# Minibinder variants against the sigma factor CnrH

The binder covered a mostly helical surface of the RNA polymerase sigma factor CnrH from Micrococcales, where leucines and other nonpolar side chains lay among charged residues. All structures and outcomes here were computed, and none was tested by experiment.

Target sequence: MTDEDRFDRLYEAHRGDLERFVRRRIPPAQVEDIVAETFLVAWRRLDDAPAEPRPWLFGIARNLMLRSMRSSGRWHALQVRLAAQPRLLSEDLASSVATRTDLARAWAKLSAGEQEVLALVAWDGLTTNEAAAVLGCQIGTSRMRLMRARRHLLHILDRLPPVEARPARPVTNGVLS

Starting binder, 68 residues: MSEEEMERLVREYERMAKHPERYSSAEVSRTISNLIVIIINSADADLRARAFRLLRQFMAEDARRAAQ

Modelled complex:
Amino acid sequence: MTDEDRFDRLYEAHRGDLERFVRRRIPPAQVEDIVAETFLVAWRRLDDAPAEPRPWLFGIARNLMLRSMRSSGRWHALQVRLAAQPRLLSEDLASSVATRTDLARAWAKLSAGEQEVLALVAWDGLTTNEAAAVLGCQIGTSRMRLMRARRHLLHILDRLPPVEARPARPVTNGVLS
Amino acid sequence: MSEEEMERLVREYERMAKHPERYSSAEVSRTISNLIVIIINSADADLRARAFRLLRQFMAEDARRAAQ
Repeated sequence: MTDEDRFDRLYEAHRGDLERFVRRRIPPAQVEDIVAETFLVAWRRLDDAPAEPRPWLFGIARNLMLRSMRSSGRWHALQVRLAAQPRLLSEDLASSVATRTDLARAWAKLSAGEQEVLALVAWDGLTTNEAAAVLGCQIGTSRMRLMRARRHLLHILDRLPPVEARPARPVTNGVLS
Repeated sequence: MSEEEMERLVREYERMAKHPERYSSAEVSRTISNLIVIIINSADADLRARAFRLLRQFMAEDARRAAQ
């Protein structure tokens, strides 16, 4: 198999996941450029591509995104957007439980590093070992950061004030107002 | 993950929550991650509410194990 064939397979297998990974972390206008640049780096380093290349690609993309954000300070972690659709959050606000809203409020109080380690295992589907590779840290550090981030999330969730759940604020599936 | 798969997982995790001591820390960790995804993605408000209660239970279990 030629390098071109191997790269084409890598691109086709992972472009979608990489785009979603990048989109959660940077403004939409920059997503296409970061994805393209990630694959250019991967092409140049194709001999270094591991058998399971997804965490390796995510690591490349993460480094590129961190570099693009280092304008005036030190950036050690990327914030991760929780919800892609404001309408879904709006529906939760009208529910008696407000579950999605409570999670979004708690998420906003997490540091970028806490958001990042939680997202790597939740949305990006990585094991703790794979997350360590993406973060450029030891496996033990990745496990500790995940544990601390979850503990902090639970602490915030337990202390959130209730979202107002009034019956006089009717919420329908877009039918009644 | 399909809405049917999300419901199947929530039912499984409800059974799991009755006897959390029977499951490894790795299983608890994966469950927490899947519950977060379900809360964000499910269109079913009842399923989201069930997943949220489970999330708090399993996060508390994870914290208890880490404190040992």

The binder's second helix ran from target Arg150, past Ala122 and Trp123, to Leu82, Arg100 and Leu103. Its third helix lay along the target stretch from Met147 to Asp158. Each variant carried two swaps in the binder and was compared with the baseline, the best design up to that point.

## The two contact helices

The first variant combined Ser33Glu and Phe52Trp. Ser33 had touched target Ala122 and hydrogen-bonded to Arg150, while Phe52 had rested against target Thr99, Asp102 and Leu157. The result was a large predicted loss, with no reliable binding mode. Both replacements were bigger, so crowding at either site was a plausible cause.

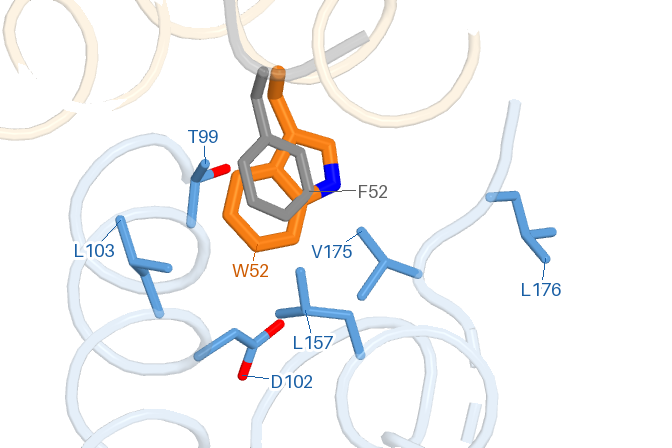
Phe52Trp near target Thr99, Asp102 and Leu157, with the old side chain gray, the new one orange and target residues blue. The close-ups each come from a single predicted structure, whose polar contacts are dashed; the text counts only contacts that most of the models share.

Ser29Asn came with Arg56Glu. Ser29 had hydrogen-bonded to target Arg150, and Arg56 had formed a salt bridge with target Asp158 and a hydrogen bond to the Leu157 backbone. This variant was predicted to bind worse. The binder shifted, and although Asn29 kept the bonds to Arg150, Glu56 lay against target Leu154 and near Asp158, where like charges probably repelled.

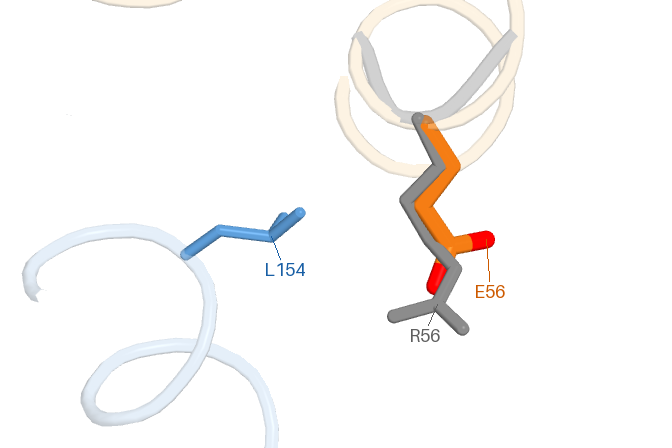
Arg56Glu beside target Leu154, with the old binder superimposed on the new pose.

Val37Ser changed a residue that had touched target Ala122, and Arg56Leu removed the salt bridge to target Asp158. The calculation strongly disfavored the pair and could not place the binder with confidence. Giving up a nonpolar contact and a charge pair together may have been too costly.

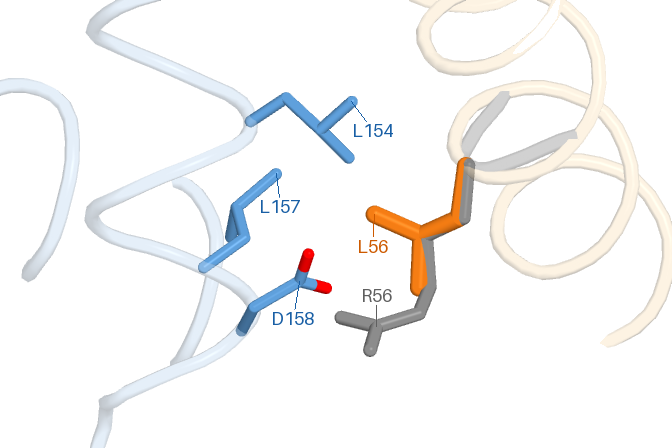
Arg56Leu near target Leu154, Leu157 and Asp158, overlaid on the baseline pose.

Ile40Phe was paired with Arg56Ile, which also removed that salt bridge. Ile40 had contacted target Leu82 and Leu103, with a backbone hydrogen bond to Arg100. A predicted gain made this the new baseline. Phe40 kept those interactions and added packing against target Arg100, Ala104 and Trp123, while Ile56 met target Leu154 and Leu157. The ring probably filled its site more fully, though neither swap was tested alone.

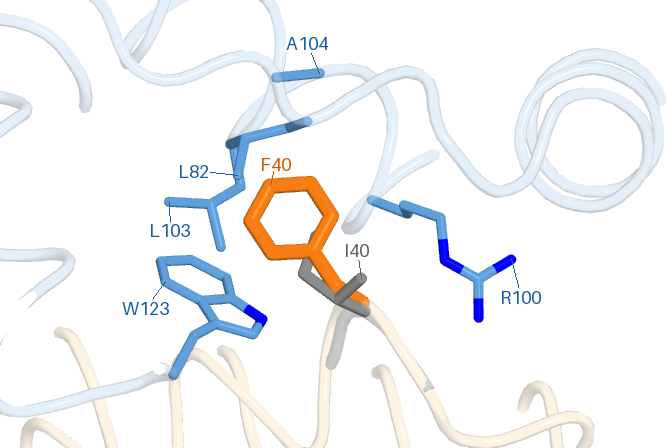
Ile40Phe among target Leu82, Arg100, Leu103, Ala104 and Trp123.

## Around target Leu103 and Trp123

In the next variant, Ile36Gly removed a side chain that had leaned on target Trp123, and Ala49Thr enlarged one that had grazed target Val97 and Thr99. It was a far poorer predicted binder, lacking a dependable pose. Glycine offers little packing and tends to destabilize helices, making it the likelier cause.

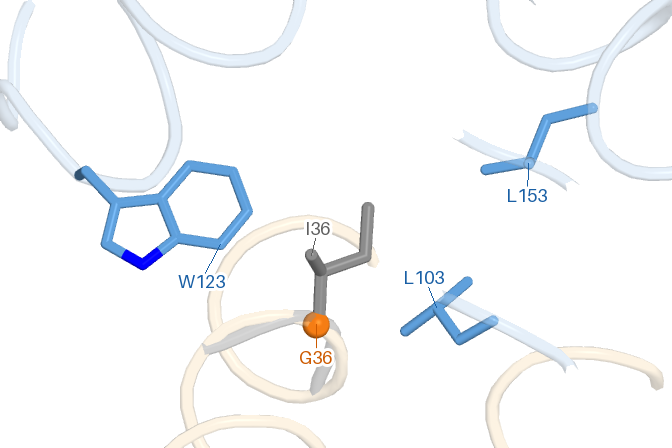
Ile36Gly near target Leu103, Trp123 and Leu153, overlaid on the baseline pose.

Ile39Trp and Met59Phe introduced aromatic rings where Ile39 had touched target Arg100 and Leu103, and Met59 had touched target Leu153 and Leu154. By the score, the variant was far inferior. No convincing complex emerged, perhaps because one or both rigid rings did not fit.

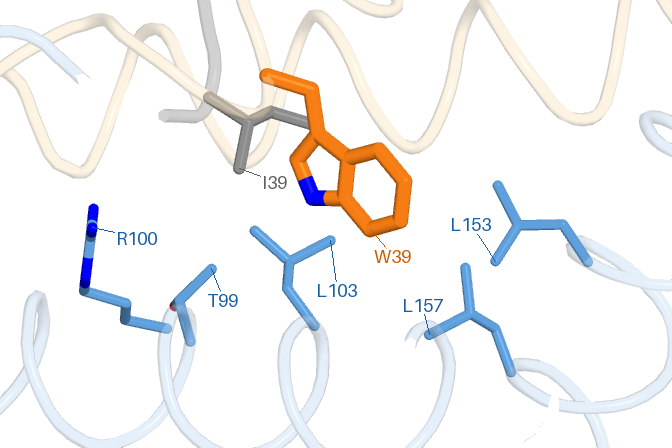
Ile39Trp near target Arg100, Leu103, Leu153 and Leu157.

Ile39Thr and Phe40Leu reduced neighboring side chains that had both contacted target Arg100 and Leu103. The binder was predicted to bind much worse, and its placement became uncertain. The smaller pair may have buried too little of this patch.

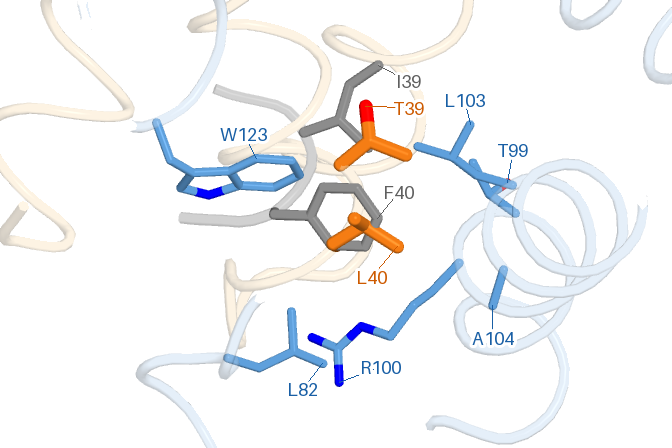
Phe40Leu and Ile39Thr near target Leu82, Arg100, Leu103 and Trp123.

Ser29Trp replaced a hydrogen-bond partner of target Arg150, while Ile56Trp replaced a residue lying on target Leu154 and Leu157. A large predicted loss followed. With no trustworthy pose to inspect, lost hydrogen bonding and excess bulk both remained possible reasons.

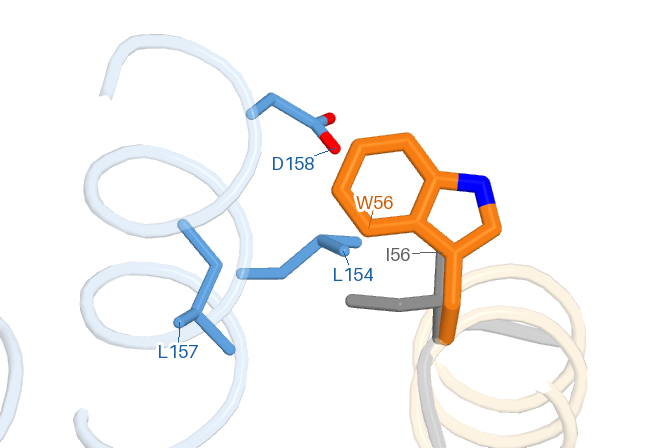
Ile56Trp near target Leu154, Leu157 and Asp158, overlaid on the baseline pose.

Val37Ile was tried with Ala60Phe. Val37 had sat against target Ala122 and Trp123, and Ala60 had only brushed target Leu154. The pair was heavily disfavored by the calculation and had no well-defined binding mode. The phenylalanine was the bigger change, but no contacts were available to explain the result.

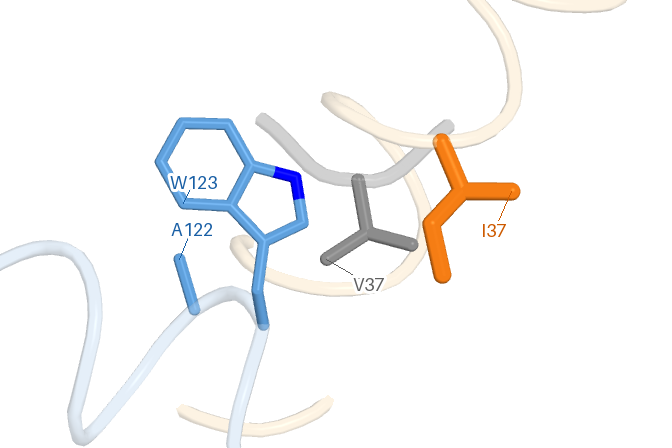
Val37Ile beside target Ala122 and Trp123.

Ser29Trp appeared again with Phe40Gln, altering both the serine at target Arg150 and the ring among target Leu82, Leu103 and Trp123. This made a much poorer predicted binder that could not be placed reliably. A polar amide probably suited the largely nonpolar site badly, although Trp29 could also have been responsible.

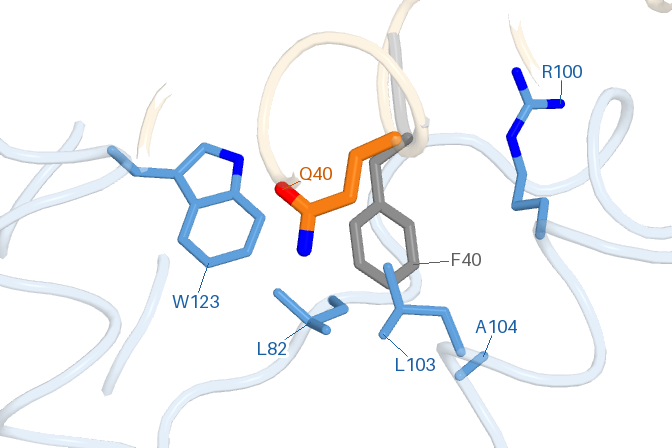
Phe40Gln near target Leu82, Leu103 and Trp123, overlaid on the baseline pose.

## The charged borders at target Asp158, Arg100 and Arg150

Ile56Arg restored the starting residue where isoleucine had touched target Leu154 and Leu157, and Ala66Tyr enlarged a residue resting on target Met147. The variant was superior by the score and became the baseline. Arg56 regained the salt bridge to target Asp158 while touching Leu154, Tyr66 stayed on Met147, and binder Met59 reached target Arg150. The charge pair, the larger ring or both may have helped.

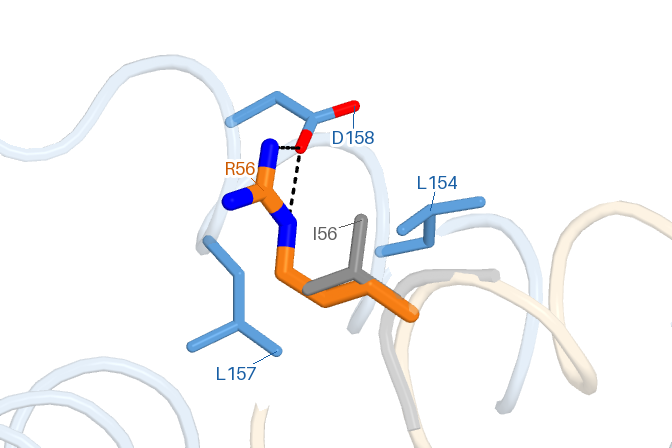
Ile56Arg beside target Leu154, Leu157 and Asp158.

Ile39Asp accompanied Phe52Tyr. Ile39 had contacted target Arg100 and Leu103, and Phe52 had met target Thr99, Asp102 and Leu157. Predicted binding was essentially unchanged, so the baseline stayed. Asp39 retained only Leu103 and Tyr52 lost Thr99. Binder Phe40 exchanged target Arg100 for Trp107, and binder Arg56 reached target Leu157, so gains and losses may have balanced.

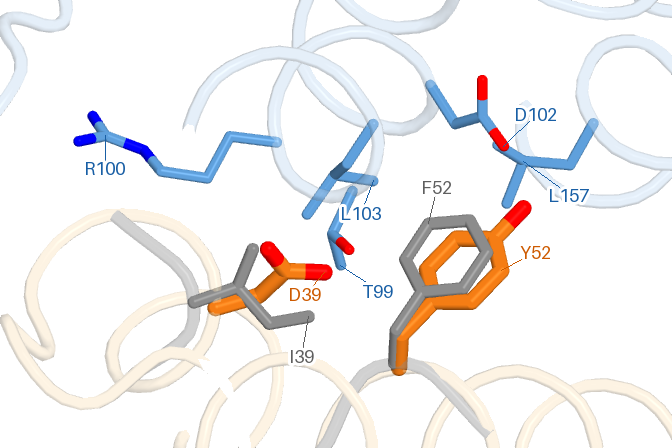
Phe52Tyr and Ile39Asp near target Thr99, Arg100, Asp102, Leu103 and Leu157.

Ser29Gln lengthened the residue bonded to target Arg150, and Phe40Val shortened the one spanning target Leu82, Leu103 and Trp123. The predicted loss was large. Gln29 touched Arg150 without hydrogen bonds, while Val40 met target Leu82 and Ala83 but no longer Leu103 or Trp123. Either deficit could have accounted for the drop.

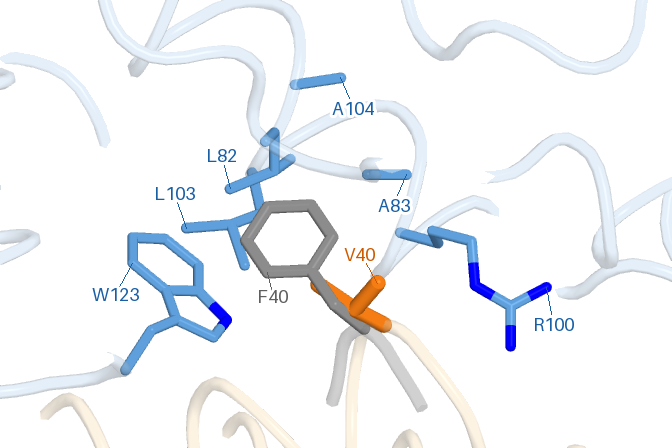
Phe40Val among target Leu82, Ala83, Arg100, Leu103 and Trp123.

## Target Ala122, Trp123 and the nearby leucines

Val37Tyr placed a ring where valine had touched target Ala122 and Trp123, and Arg53Asn changed a residue with no persistent target contact. The calculation disfavored this variant. Tyr37 kept only Trp123, Asn53 made no lasting contact, and the binder shifted. It gained contacts with target Arg151, Leu153 and Leu154, which perhaps failed to repay those lost at Arg100.

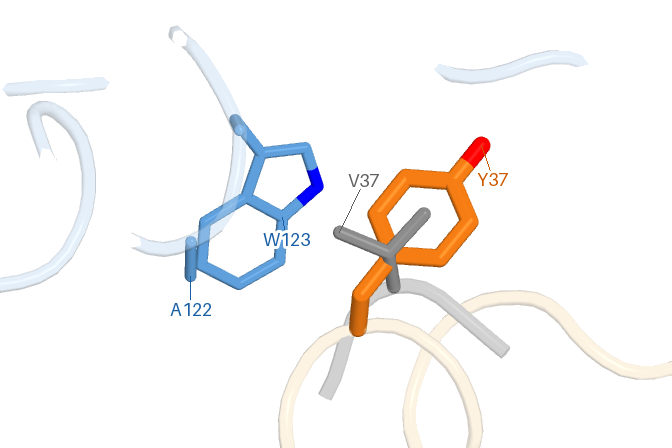
Val37Tyr beside target Ala122 and Trp123.

Ser33Ile was combined with Ala45His. Ser33 had touched target Ala122 and bonded to Arg150, whereas Ala45 had no regular partner on the target. The variant was predicted to bind far worse, and its pose was unresolved. A branched side chain without a hydroxyl probably suited the serine's site poorly.

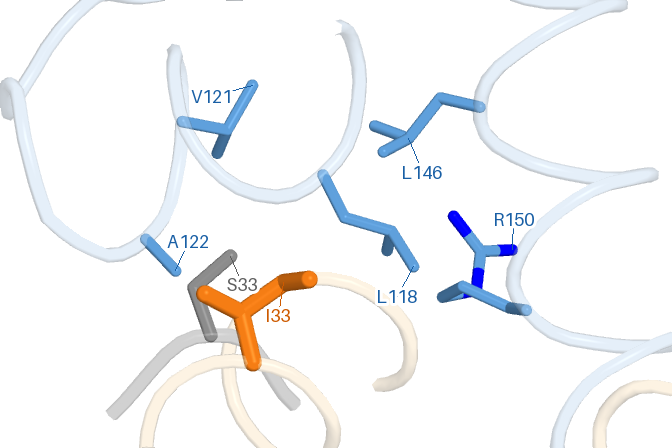
Ser33Ile near target Val121, Ala122, Leu146 and Arg150.

Ile39Ala trimmed the side chain against target Arg100 and Leu103, while Ala60Leu extended one just within reach of target Leu154. This design was inferior by the score. Leu60 settled on Leu154, but Ala39 lost Arg100 and only skimmed Leu103. Other contacts changed in both directions, and the lost packing may have outweighed the additions.

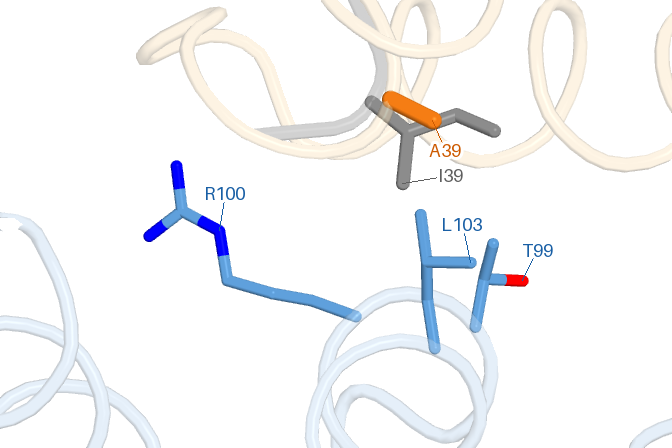
Ile39Ala beside target Thr99, Arg100 and Leu103.

Val37Tyr returned, this time with Phe52Leu. Val37 had lain against target Ala122 and Trp123, and Phe52 against target Thr99, Asp102 and Leu157. The calculation favored the pair, and both swaps entered the baseline. In a shifted pose, Tyr37 met Trp123 and Leu52 met Leu157. Binder Ile39 left target Arg100 and Leu103 for Leu157, while binder Ile36 gained target Leu153 and binder Phe40 gained target Trp107. Since Tyr37 had fared worse alongside Asn53, the smaller Leu52 may have let the shifted binder seat better.

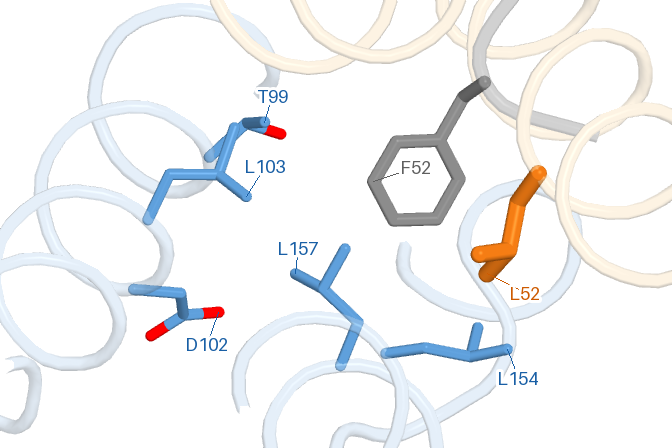
Phe52Leu near target Thr99, Asp102, Leu103 and Leu157.

Ser33Gly was joined to Phe40Val. Ser33 had touched target Val121 and Ala122 and bonded to Arg150, and Phe40 had nestled among target Leu82, Leu103, Trp107, Trp123 and Leu153. The outcome was a far poorer predicted binder. The pose moved, Gly33 scarcely reached Ala122, and Val40 kept only Leu82, suggesting that both sites had loosened.

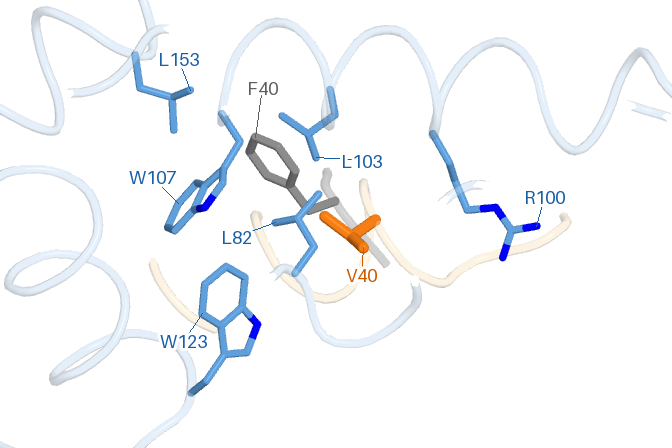
Phe40Val among target Leu82, Leu103, Trp107, Trp123 and Leu153.

## The whole interface

The best design carried Val37Tyr, Ile40Phe, Phe52Leu and Ala66Tyr, with Arg56 restored. It was predicted to bind far better than the start, through a confidently modelled interface.

Final binder: MSEEEMERLVREYERMAKHPERYSSAEVSRTISNLIYIIFNSADADLRARALRLLRQFMAEDARRYAQ

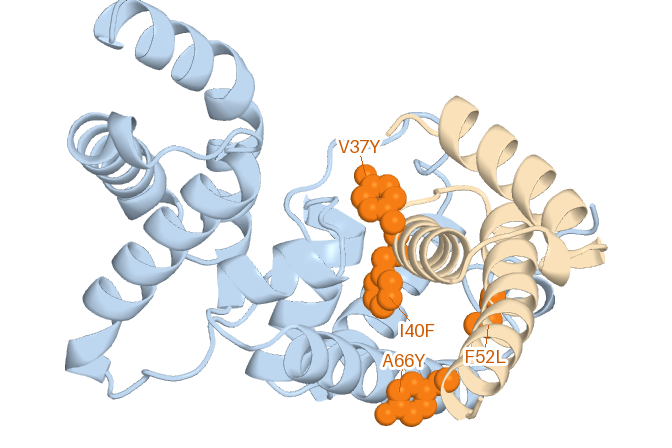
The final complex, with the target pale blue, the binder pale orange and side chains that differ from the start shown as orange spheres.

Because swaps came in pairs, preferences at single positions remained inferences. The predictions favored a nonpolar center, with binder Phe40 among target Leu82, Leu103, Trp107, Trp123 and Leu153, and binder Ile36 alongside. Every variant with leucine, valine or glutamine at position 40, or glycine at 36, showed a large predicted loss. Binder Tyr37 on target Trp123 was favored in combination with binder Leu52 on target Leu157. Binder position 39 kept isoleucine, though aspartate was tolerated in one pairing.

Around that center, the predictions favored small hydrogen-bonding serines at binder positions 29 and 33 facing target Arg150, and binder Arg56 opposite target Asp158 together with binder Tyr66 on target Met147. They argued against an acid at binder position 56, tryptophan at 29, 39, 52 or 56, and phenylalanine at 59 or 60.